# Designing a minibinder for an IS110 family transposase

The target is an IS110 family transposase from Streptococcus pneumoniae.

Target sequence: MDNQVDLKYYIWRYSHALCGIDVAKNKHDVTALNVSGKTVLKPLTFSNNKAGFELLDLSLRQLNQDYLIALEDTGHYAFNLLNFLHEQGYKVYTY

Starting binder: DIEITSRVGDYILKAVQEDGKFIYSVQDLAGPDGKPKEFKKAEDFIQEVLKTPNLEALIQAFMIYLRAAKVERAEAAAQ

The two are predicted to dock like this:
């Protein structure tokens, strides 16, 4: 087992809410857990455009967690979302 | 019926649709019993994966849950 993977898990589990985004062409889906592992954002769909990104941002800020956002770097489909998340100051893990 | 499967190292994560509802499972192939644990609730499935010190497995469990929930919403809207 990779010690670096274990260390990332422990840092994540005790430091951040985890926000997972499933990236697609036209729409994305998101859910989030708090640091205790409880769902704080039930699955939500948002459009792959500025209006959808603003809905995501509002939803996450209303929950007031310290997020680590995980998404697959699909290249073209994820590009604008990744730029938006960076501009808003979110911590992003891509895989 | 729809099956959503992901493998992360020795973990096999699934959501399998039965009668319009998803059954989730976690299988640790390196574990002593090696048999899948099944869950009717996504929250219980995710709590089981949280016992695993593997961030990639947790992320894939999230993706399975998101995709299963999307199918359920789409099927509900079609009725």
């Amino acid at each position: 087992m990779d010690n670096q993977v274990d260390l990332k898990y422990y840092i994540w589990r005790y430091s951040h809410a985890l926000c997972g985004i499933d990236v697609a062409k036209n729409k994305h889906d998101v859910t989030a857990l708090n640091v205790s592992g409880k769902t704080v954002l039930k699955p939500l769909t948002f459009s792959n455009n500025k209006a959808g990104f603003e809905l995501l941002d509002l939803s996450l800020r209303q929950l007031n967690q310290d997020y680590l956002i995980a998404l697959e770097d699909t290249g073209h489909y994820a590009f604008n979302l990744l730029n938006f998340l960076h501009e808003q100051g979110y911590k992003v893990y891509t895989y | 019926d729809i099956e959503i499967t992901s493998r992360v190292g020795d973990y096999i994560l699934k959501a399998v649709q039965e009668d319009g509802k998803f059954i989730y499972s976690v299988q640790d192939l390196a574990g002593p019993d090696g048999k899948p644990k099944e869950f009717k609730k996504a929250e219980d499935f995710i709590q089981e994966v949280l016992k695993t010190p593997n961030l990639e497995a947790l992320i894939q469990a999230f993706m399975i849950y998101l995709r299963a929930a999307k199918v359920e919403r789409a099927e509900a809207a079609a009725q």

All structures and binding effects here come from computation rather than measurement.

## The two binder helices

In the starting binder, our first reference, Pro53 touches target Tyr9, Met63 covers target Gly20 to Asp22, and Leu66 rests on target Asp29, Val30, Thr31 and Pro43. What do the swaps Pro53Lys, Met63Lys and Leu66Glu do together?

Result: Predicted affinity falls sharply, and the reference stays. No reliable bound arrangement emerges, perhaps because charges are costly to bury where nonpolar side chains sat.

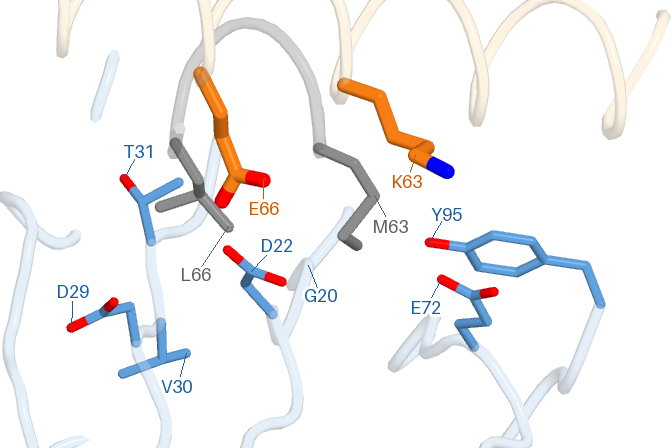
Binder swaps Leu66Glu and Met63Lys near target Gly20, Asp22, Asp29 and Thr31, with old side chains gray, new ones orange and target residues blue. Only one of the repeated predictions is pictured each time, with dashes for its possible hydrogen bonds; a bond that most other predictions lack is treated as absent in the text.

Binder Leu50 contacts target Tyr9, Trp12 and Gly37, while Phe62 lies against target Leu18, Thr31 and Leu33. How does a candidate with Leu50Ala and Phe62Val fare?

Result: It is expected to be a much stronger binder and becomes the reference. Ala50 makes no lasting contact and Val62 keeps only Leu33, but binder Glu56 gains bonds to target Lys8 and Tyr93. Less bulk may let the helices settle better, though neither swap is tested alone.

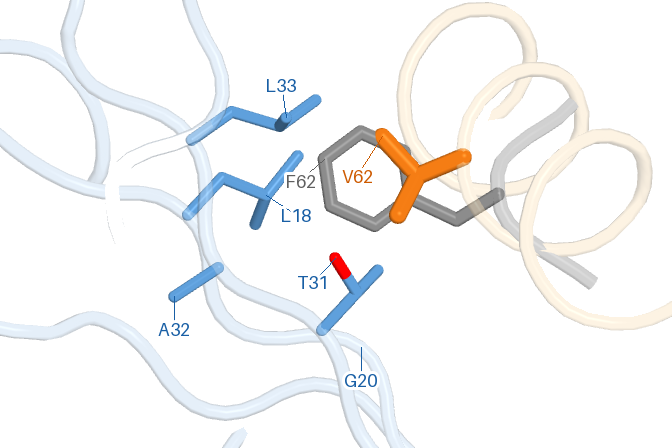
Phe62Val beside target Leu18, Thr31 and Leu33.

Binder Glu43 touches target Lys38, Glu56 holds its new bonds, and Lys70 grazes target Asp29. What follows from Glu43Lys, Glu56Gly and Lys70His?

Result: Predicted binding is about the same, so the reference stands. Positions 43 and 56 lose their steady contacts, while His70 hydrogen-bonds to Asp29. Glu56's bonds seem dispensable, or their loss is offset.

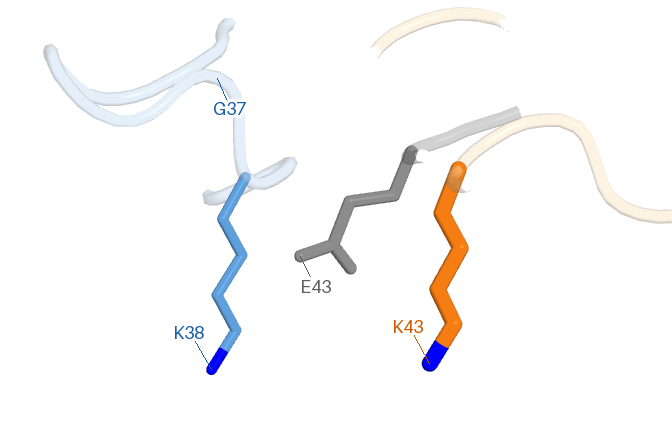
Glu43Lys near target Gly37 and Lys38.

In the binder's second helix, Met63 covers target Gly20 to Asp22, and Tyr65 meets target Thr31 and Pro43. Do Met63Tyr and Tyr65Asp matter?

Result: The candidate ranks level with the reference and is set aside. Tyr63 only brushes target Asp22, Glu72 and Tyr95, and Asp65 skims Thr31 and Pro43, suggesting some tolerance at both positions.

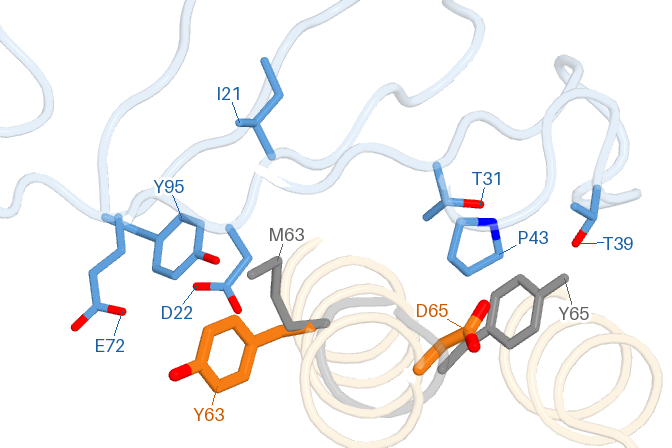
Met63Tyr and Tyr65Asp with target Asp22, Thr31, Pro43 and Tyr95.

Binder Leu55 leans on target Lys8 and Trp12, and Lys70 lies at the edge of target Asp29. What happens with Leu55Asn and Lys70Asn?

Result: Predicted affinity holds steady, and neither swap is kept. Asn55 hydrogen-bonds to the target backbone at Lys8 and Tyr9, and Asn70 to Asp29. These bonds may simply balance lost nonpolar contact and the lost Glu56 salt bridge.

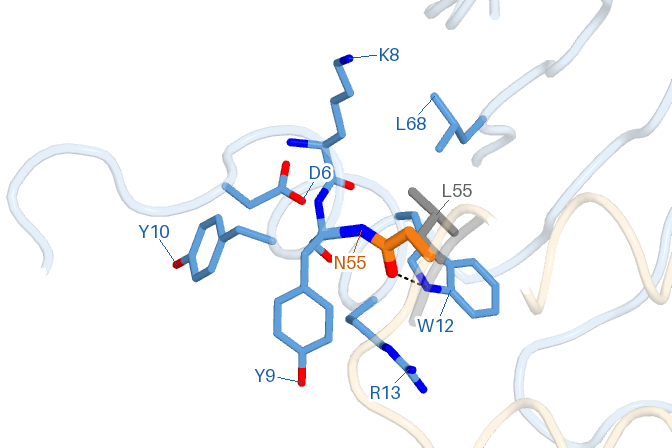
Leu55Asn among target Lys8, Tyr9 and Trp12.

## Along the target's strands

Binder Glu56 bonds to target Lys8 and Tyr93, while Leu66 nestles among target Ile21, Asp22, Asp29, Val30, Thr31 and Pro43. How do Glu56Ile and Leu66Phe compare?

Result: Predicted binding is far weaker, leaving the reference in place. The candidate finds no dependable pose. Since removing Glu56's side chain was tolerated, an oversized ring at 66 is the likelier cause.

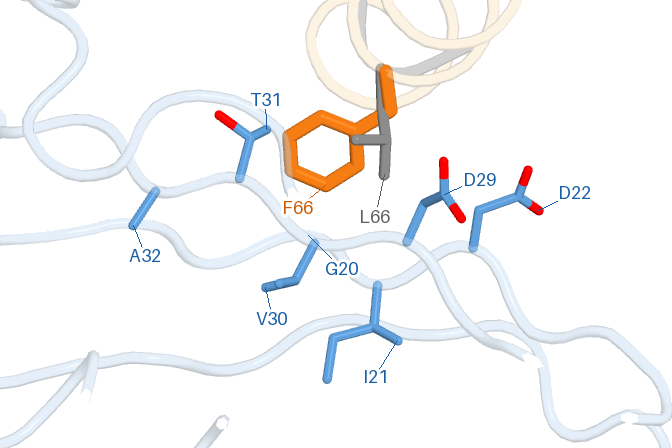
Leu66Phe, overlaid on the earlier design's pose, with target Ile21, Asp22, Asp29 and Thr31.

Binder Gln60 just reaches target Tyr95, and Leu66 occupies that same site. What about Gln60Arg with Leu66Pro?

Result: This candidate ranks far lower and is dropped. Arg60 lies against Tyr95, but Pro66 loses Ile21, Val30 and Pro43. Proline is short and lacks the backbone hydrogen a helix needs, so it probably harms both fit and shape.

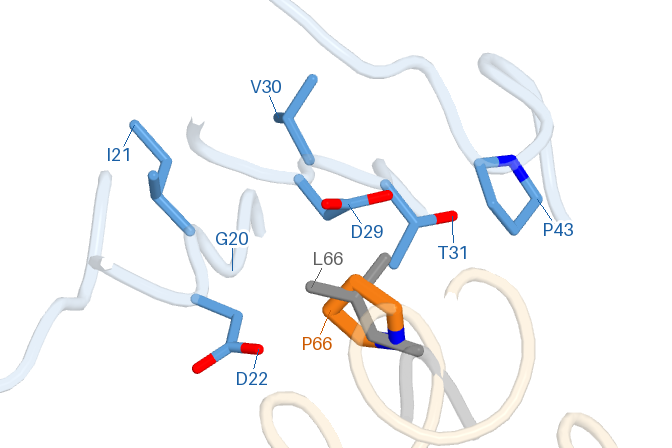
Leu66Pro facing target Asp22, Asp29 and Thr31.

## The first helix and its adjoining loop

Binder Glu43 meets target Lys38, and Pro53, in the loop, meets target Tyr9. What comes of Glu43Asn and Pro53Ile?

Result: Predicted affinity hardly moves, and the reference remains. Ile53 preserves the Tyr9 contact, while Asn43 only skims target Gly37 to Thr39, apparently adding little.

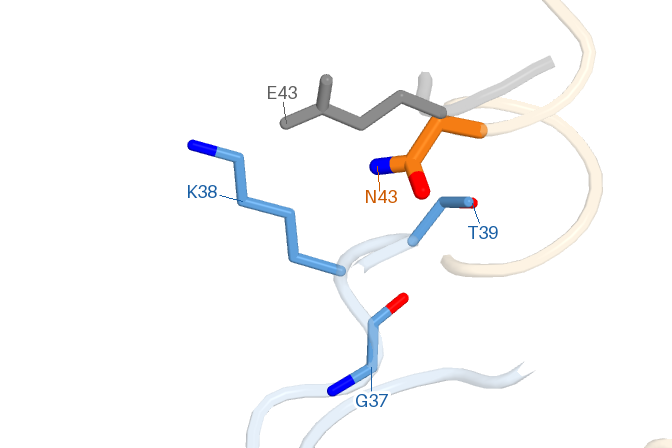
Glu43Asn beside target Gly37, Lys38 and Thr39.

Binder Thr5, on a strand, has no regular target contact, and Glu43 still touches Lys38. How does Thr5Glu with Glu43Asp do?

Result: Predicted binding is stronger, and both swaps enter the reference. Asp43 hydrogen-bonds to target Thr39, while Glu5 stays out of the interface. The short carboxylate probably suits the threonine hydroxyl, although an indirect effect of Glu5 cannot be excluded.

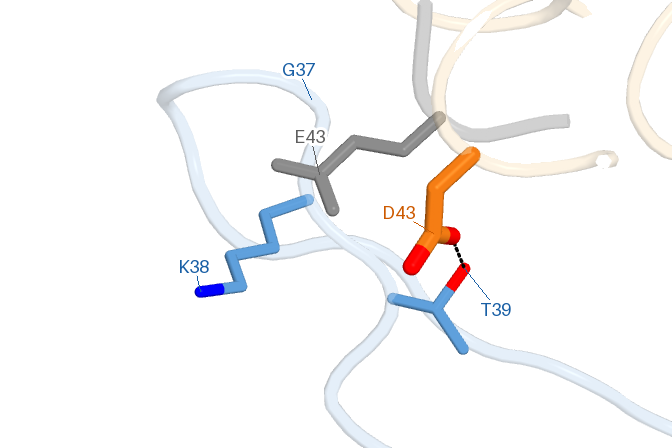
Glu43Asp with target Gly37, Lys38 and Thr39.

## The length of the second helix

Binder Leu55 now touches target Tyr9, and Arg73 makes a salt bridge with target Asp29 and a hydrogen bond to Thr45. What is the effect of Leu55Val and Arg73Trp?

Result: The candidate is expected to be a much weaker binder and is discarded. Val55 contacts target Tyr9 and Arg13, while Trp73 trades both polar bonds for contact with target Pro43 and Leu44. Losing the charge pair plausibly costs most.

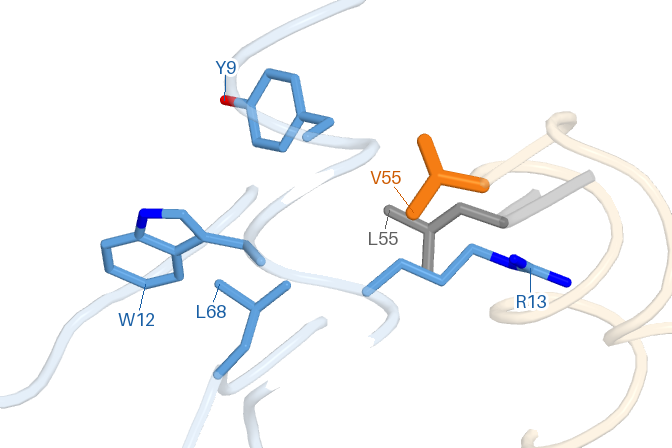
Leu55Val near target Tyr9, Trp12 and Arg13.

Binder Leu58 rests on target Leu18, and Leu66 fills its site around target Val30. Where do Leu58Tyr and Leu66Gln lead?

Result: Predicted affinity drops steeply, so the reference is retained. Tyr58 adds target Arg13, and Gln66 hydrogen-bonds to Thr31 and the Gly20 backbone, but binder Arg73 loses its salt bridge. The new bonds may not repay burying a polar amide.

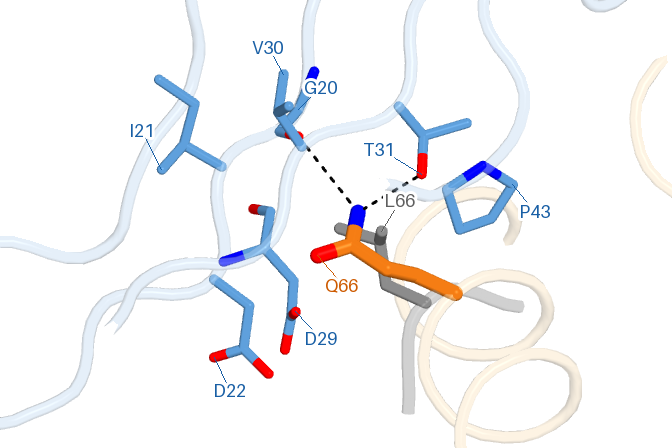
Leu66Gln among target Gly20, Asp29, Val30 and Thr31.

Binder Val62 touches target Leu33, and Arg73 bonds to Asp29 and Thr45. What if Val62Phe accompanies Arg73Trp?

Result: The pair ranks much lower and is not kept. Phe62 regains target Leu18, while Trp73 reaches only target Lys42. This second setback with Trp73 suggests that arginine matters, though the restored bulk at 62 could contribute.

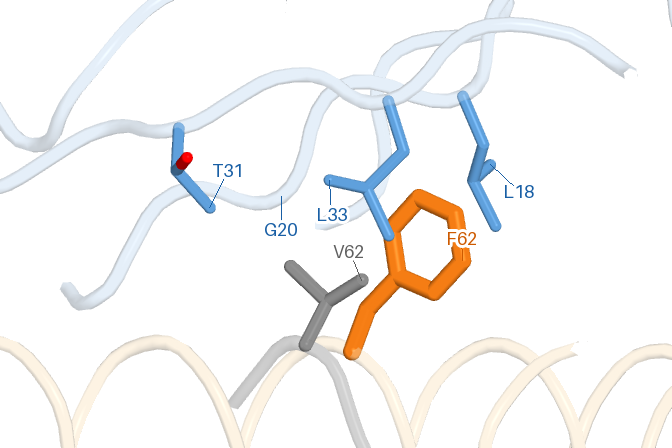
Val62Phe beside target Leu18, Thr31 and Leu33.

## Around target Arg13, Asp29 and Pro43

Binder Ala50 now makes a backbone hydrogen bond to target Arg13, while Tyr65 and Ala69 both contact target Pro43. What do Ala50Asn, Tyr65Arg and Ala69Arg bring?

Result: Predicted affinity rises, making this candidate the reference. Asn50 adds hydrogen bonds to Arg13 and the target's Ser36 backbone. Both arginines retain Pro43, with Arg65 bonding to target Thr39 and Arg69 pairing with Asp29. The added polar links probably help, but their shares are unknown.

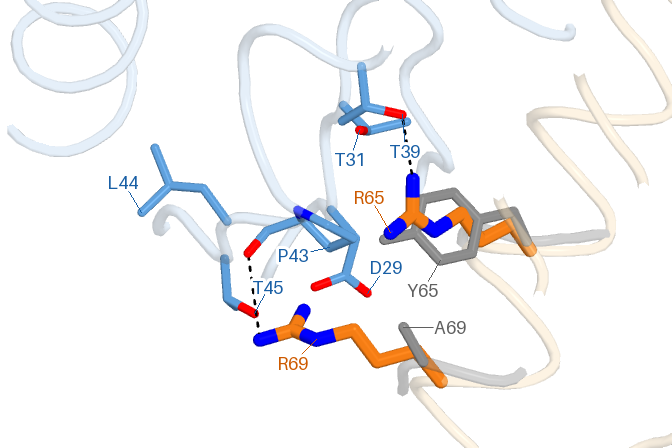
Tyr65Arg and Ala69Arg with target Asp29, Thr39 and Pro43.

Binder Leu58 contacts target Arg13, Leu18 and Leu33, and Arg69 bridges to Asp29. Do Leu58Met and Arg69Lys make a difference?

Result: Predicted binding is essentially unchanged, as is the reference. Met58 shifts to target Trp12, and Lys69 keeps only Pro43. The salt bridge from 69 therefore looks optional.

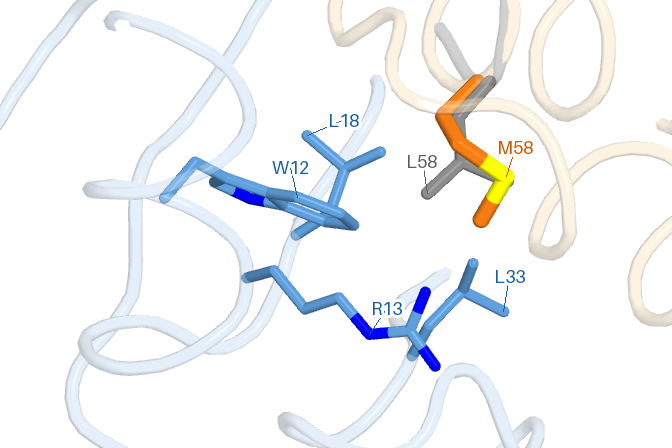
Leu58Met among target Trp12, Arg13, Leu18 and Leu33.

Binder Arg65 and Arg69 bond to target Thr39 and Asp29 respectively, while Lys70 brushes target Asp22, Ala24 and Asp29. How do Arg65Tyr, Arg69Ala and Lys70Arg perform?

Result: The candidate ranks about equal and is not adopted. Tyr65 and Ala69 retain only Pro43, but Arg70 forms salt bridges with both aspartates. Either it compensates, or Asn50 supplied much of the earlier gain.

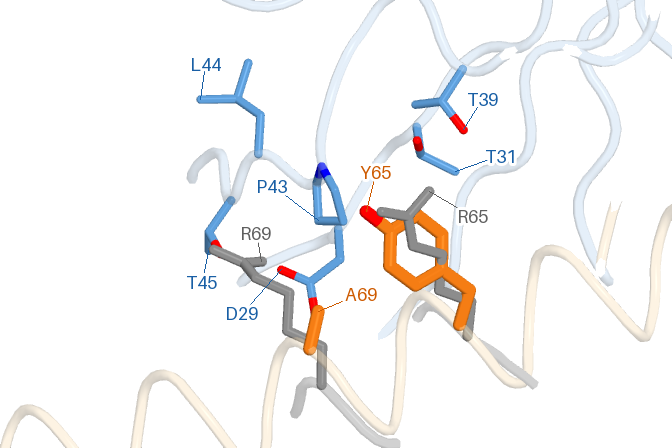
Arg65Tyr and Arg69Ala near target Asp29, Thr39 and Pro43.

Binder Leu66 still spans target Ile21 to Pro43 across its site, and Arg67 lightly touches target Asp22. What results from Leu66Ile and Arg67Ala?

Result: Predicted binding is weaker, so the reference holds. Ile66 misses Ile21 and Pro43, Ala67 makes no lasting contact, and binder Arg69 loses its salt bridge. Isoleucine matches leucine in size but branches nearer the backbone, which may spoil the fit.

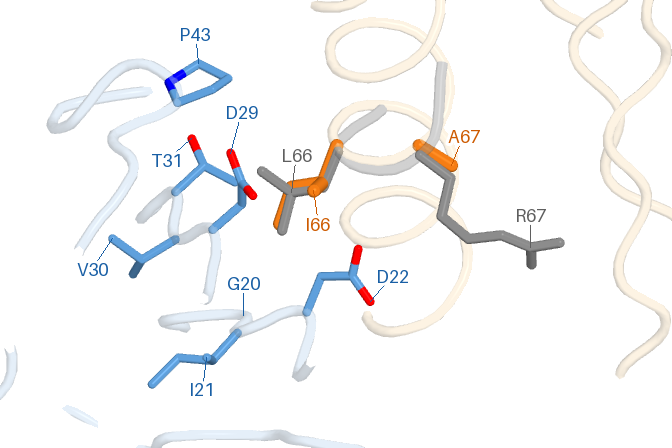
Leu66Ile and Arg67Ala with target Ile21, Asp22, Val30 and Pro43.

Binder Arg65 bonds to target Thr39, and Lys70 lies loosely by Asp22 and Asp29. What do Arg65Tyr and Lys70Arg do with Arg69 present?

Result: Predicted affinity is much the same, and the reference stays. Tyr65 keeps only Pro43. Arg70 again bridges both aspartates, but Arg69 lets go of Asp29, suggesting that these arginines substitute for one another.

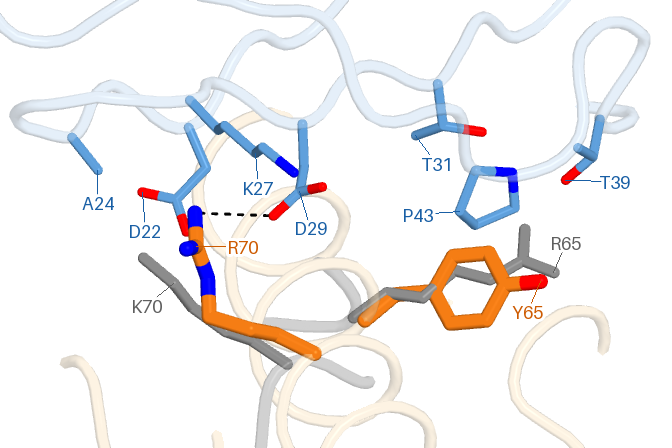
Lys70Arg and Arg65Tyr with target Asp22, Asp29, Thr39 and Pro43.

## What this target wants

The best design carries Thr5Glu, Glu43Asp, Leu50Asn, Phe62Val, Tyr65Arg and Ala69Arg. It ranks far higher than the start, with a confidently predicted interface.

Final binder: DIEIESRVGDYILKAVQEDGKFIYSVQDLAGPDGKPKEFKKADDFIQEVNKTPNLEALIQAVMIRLRARKVERAEAAAQ

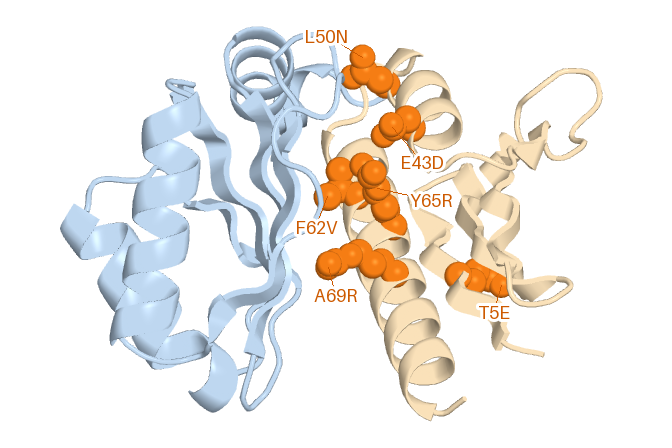
The final complex, with the target pale blue, the binder pale orange and side chains that differ from the start as orange spheres.

The predictions favor a nonpolar face on the binder's second helix, formed by Leu55, Leu58, Ile59, Val62, Met63 and Leu66 and lying mainly against the target's strands. Position 66 appears the most demanding: every candidate replacing leucine ranks lower, although each carries other swaps. At 62, a small side chain such as valine seems to suit target Leu33.

Around this core, they favor short polar side chains in the first helix, with Asp43 reaching target Thr39 and Asn50 reaching Arg13 and Ser36. Arg73 appears important for target Asp29 and Thr45, and a further arginine at either 69 or 70 can engage Asp29. Positions 56 and 65 look more forgiving.

The predictions argue against charged, polar or aromatic residues, proline and even isoleucine at 66, and against tryptophan at 73. Crowding more arginines around Asp29 brings no further expected gain.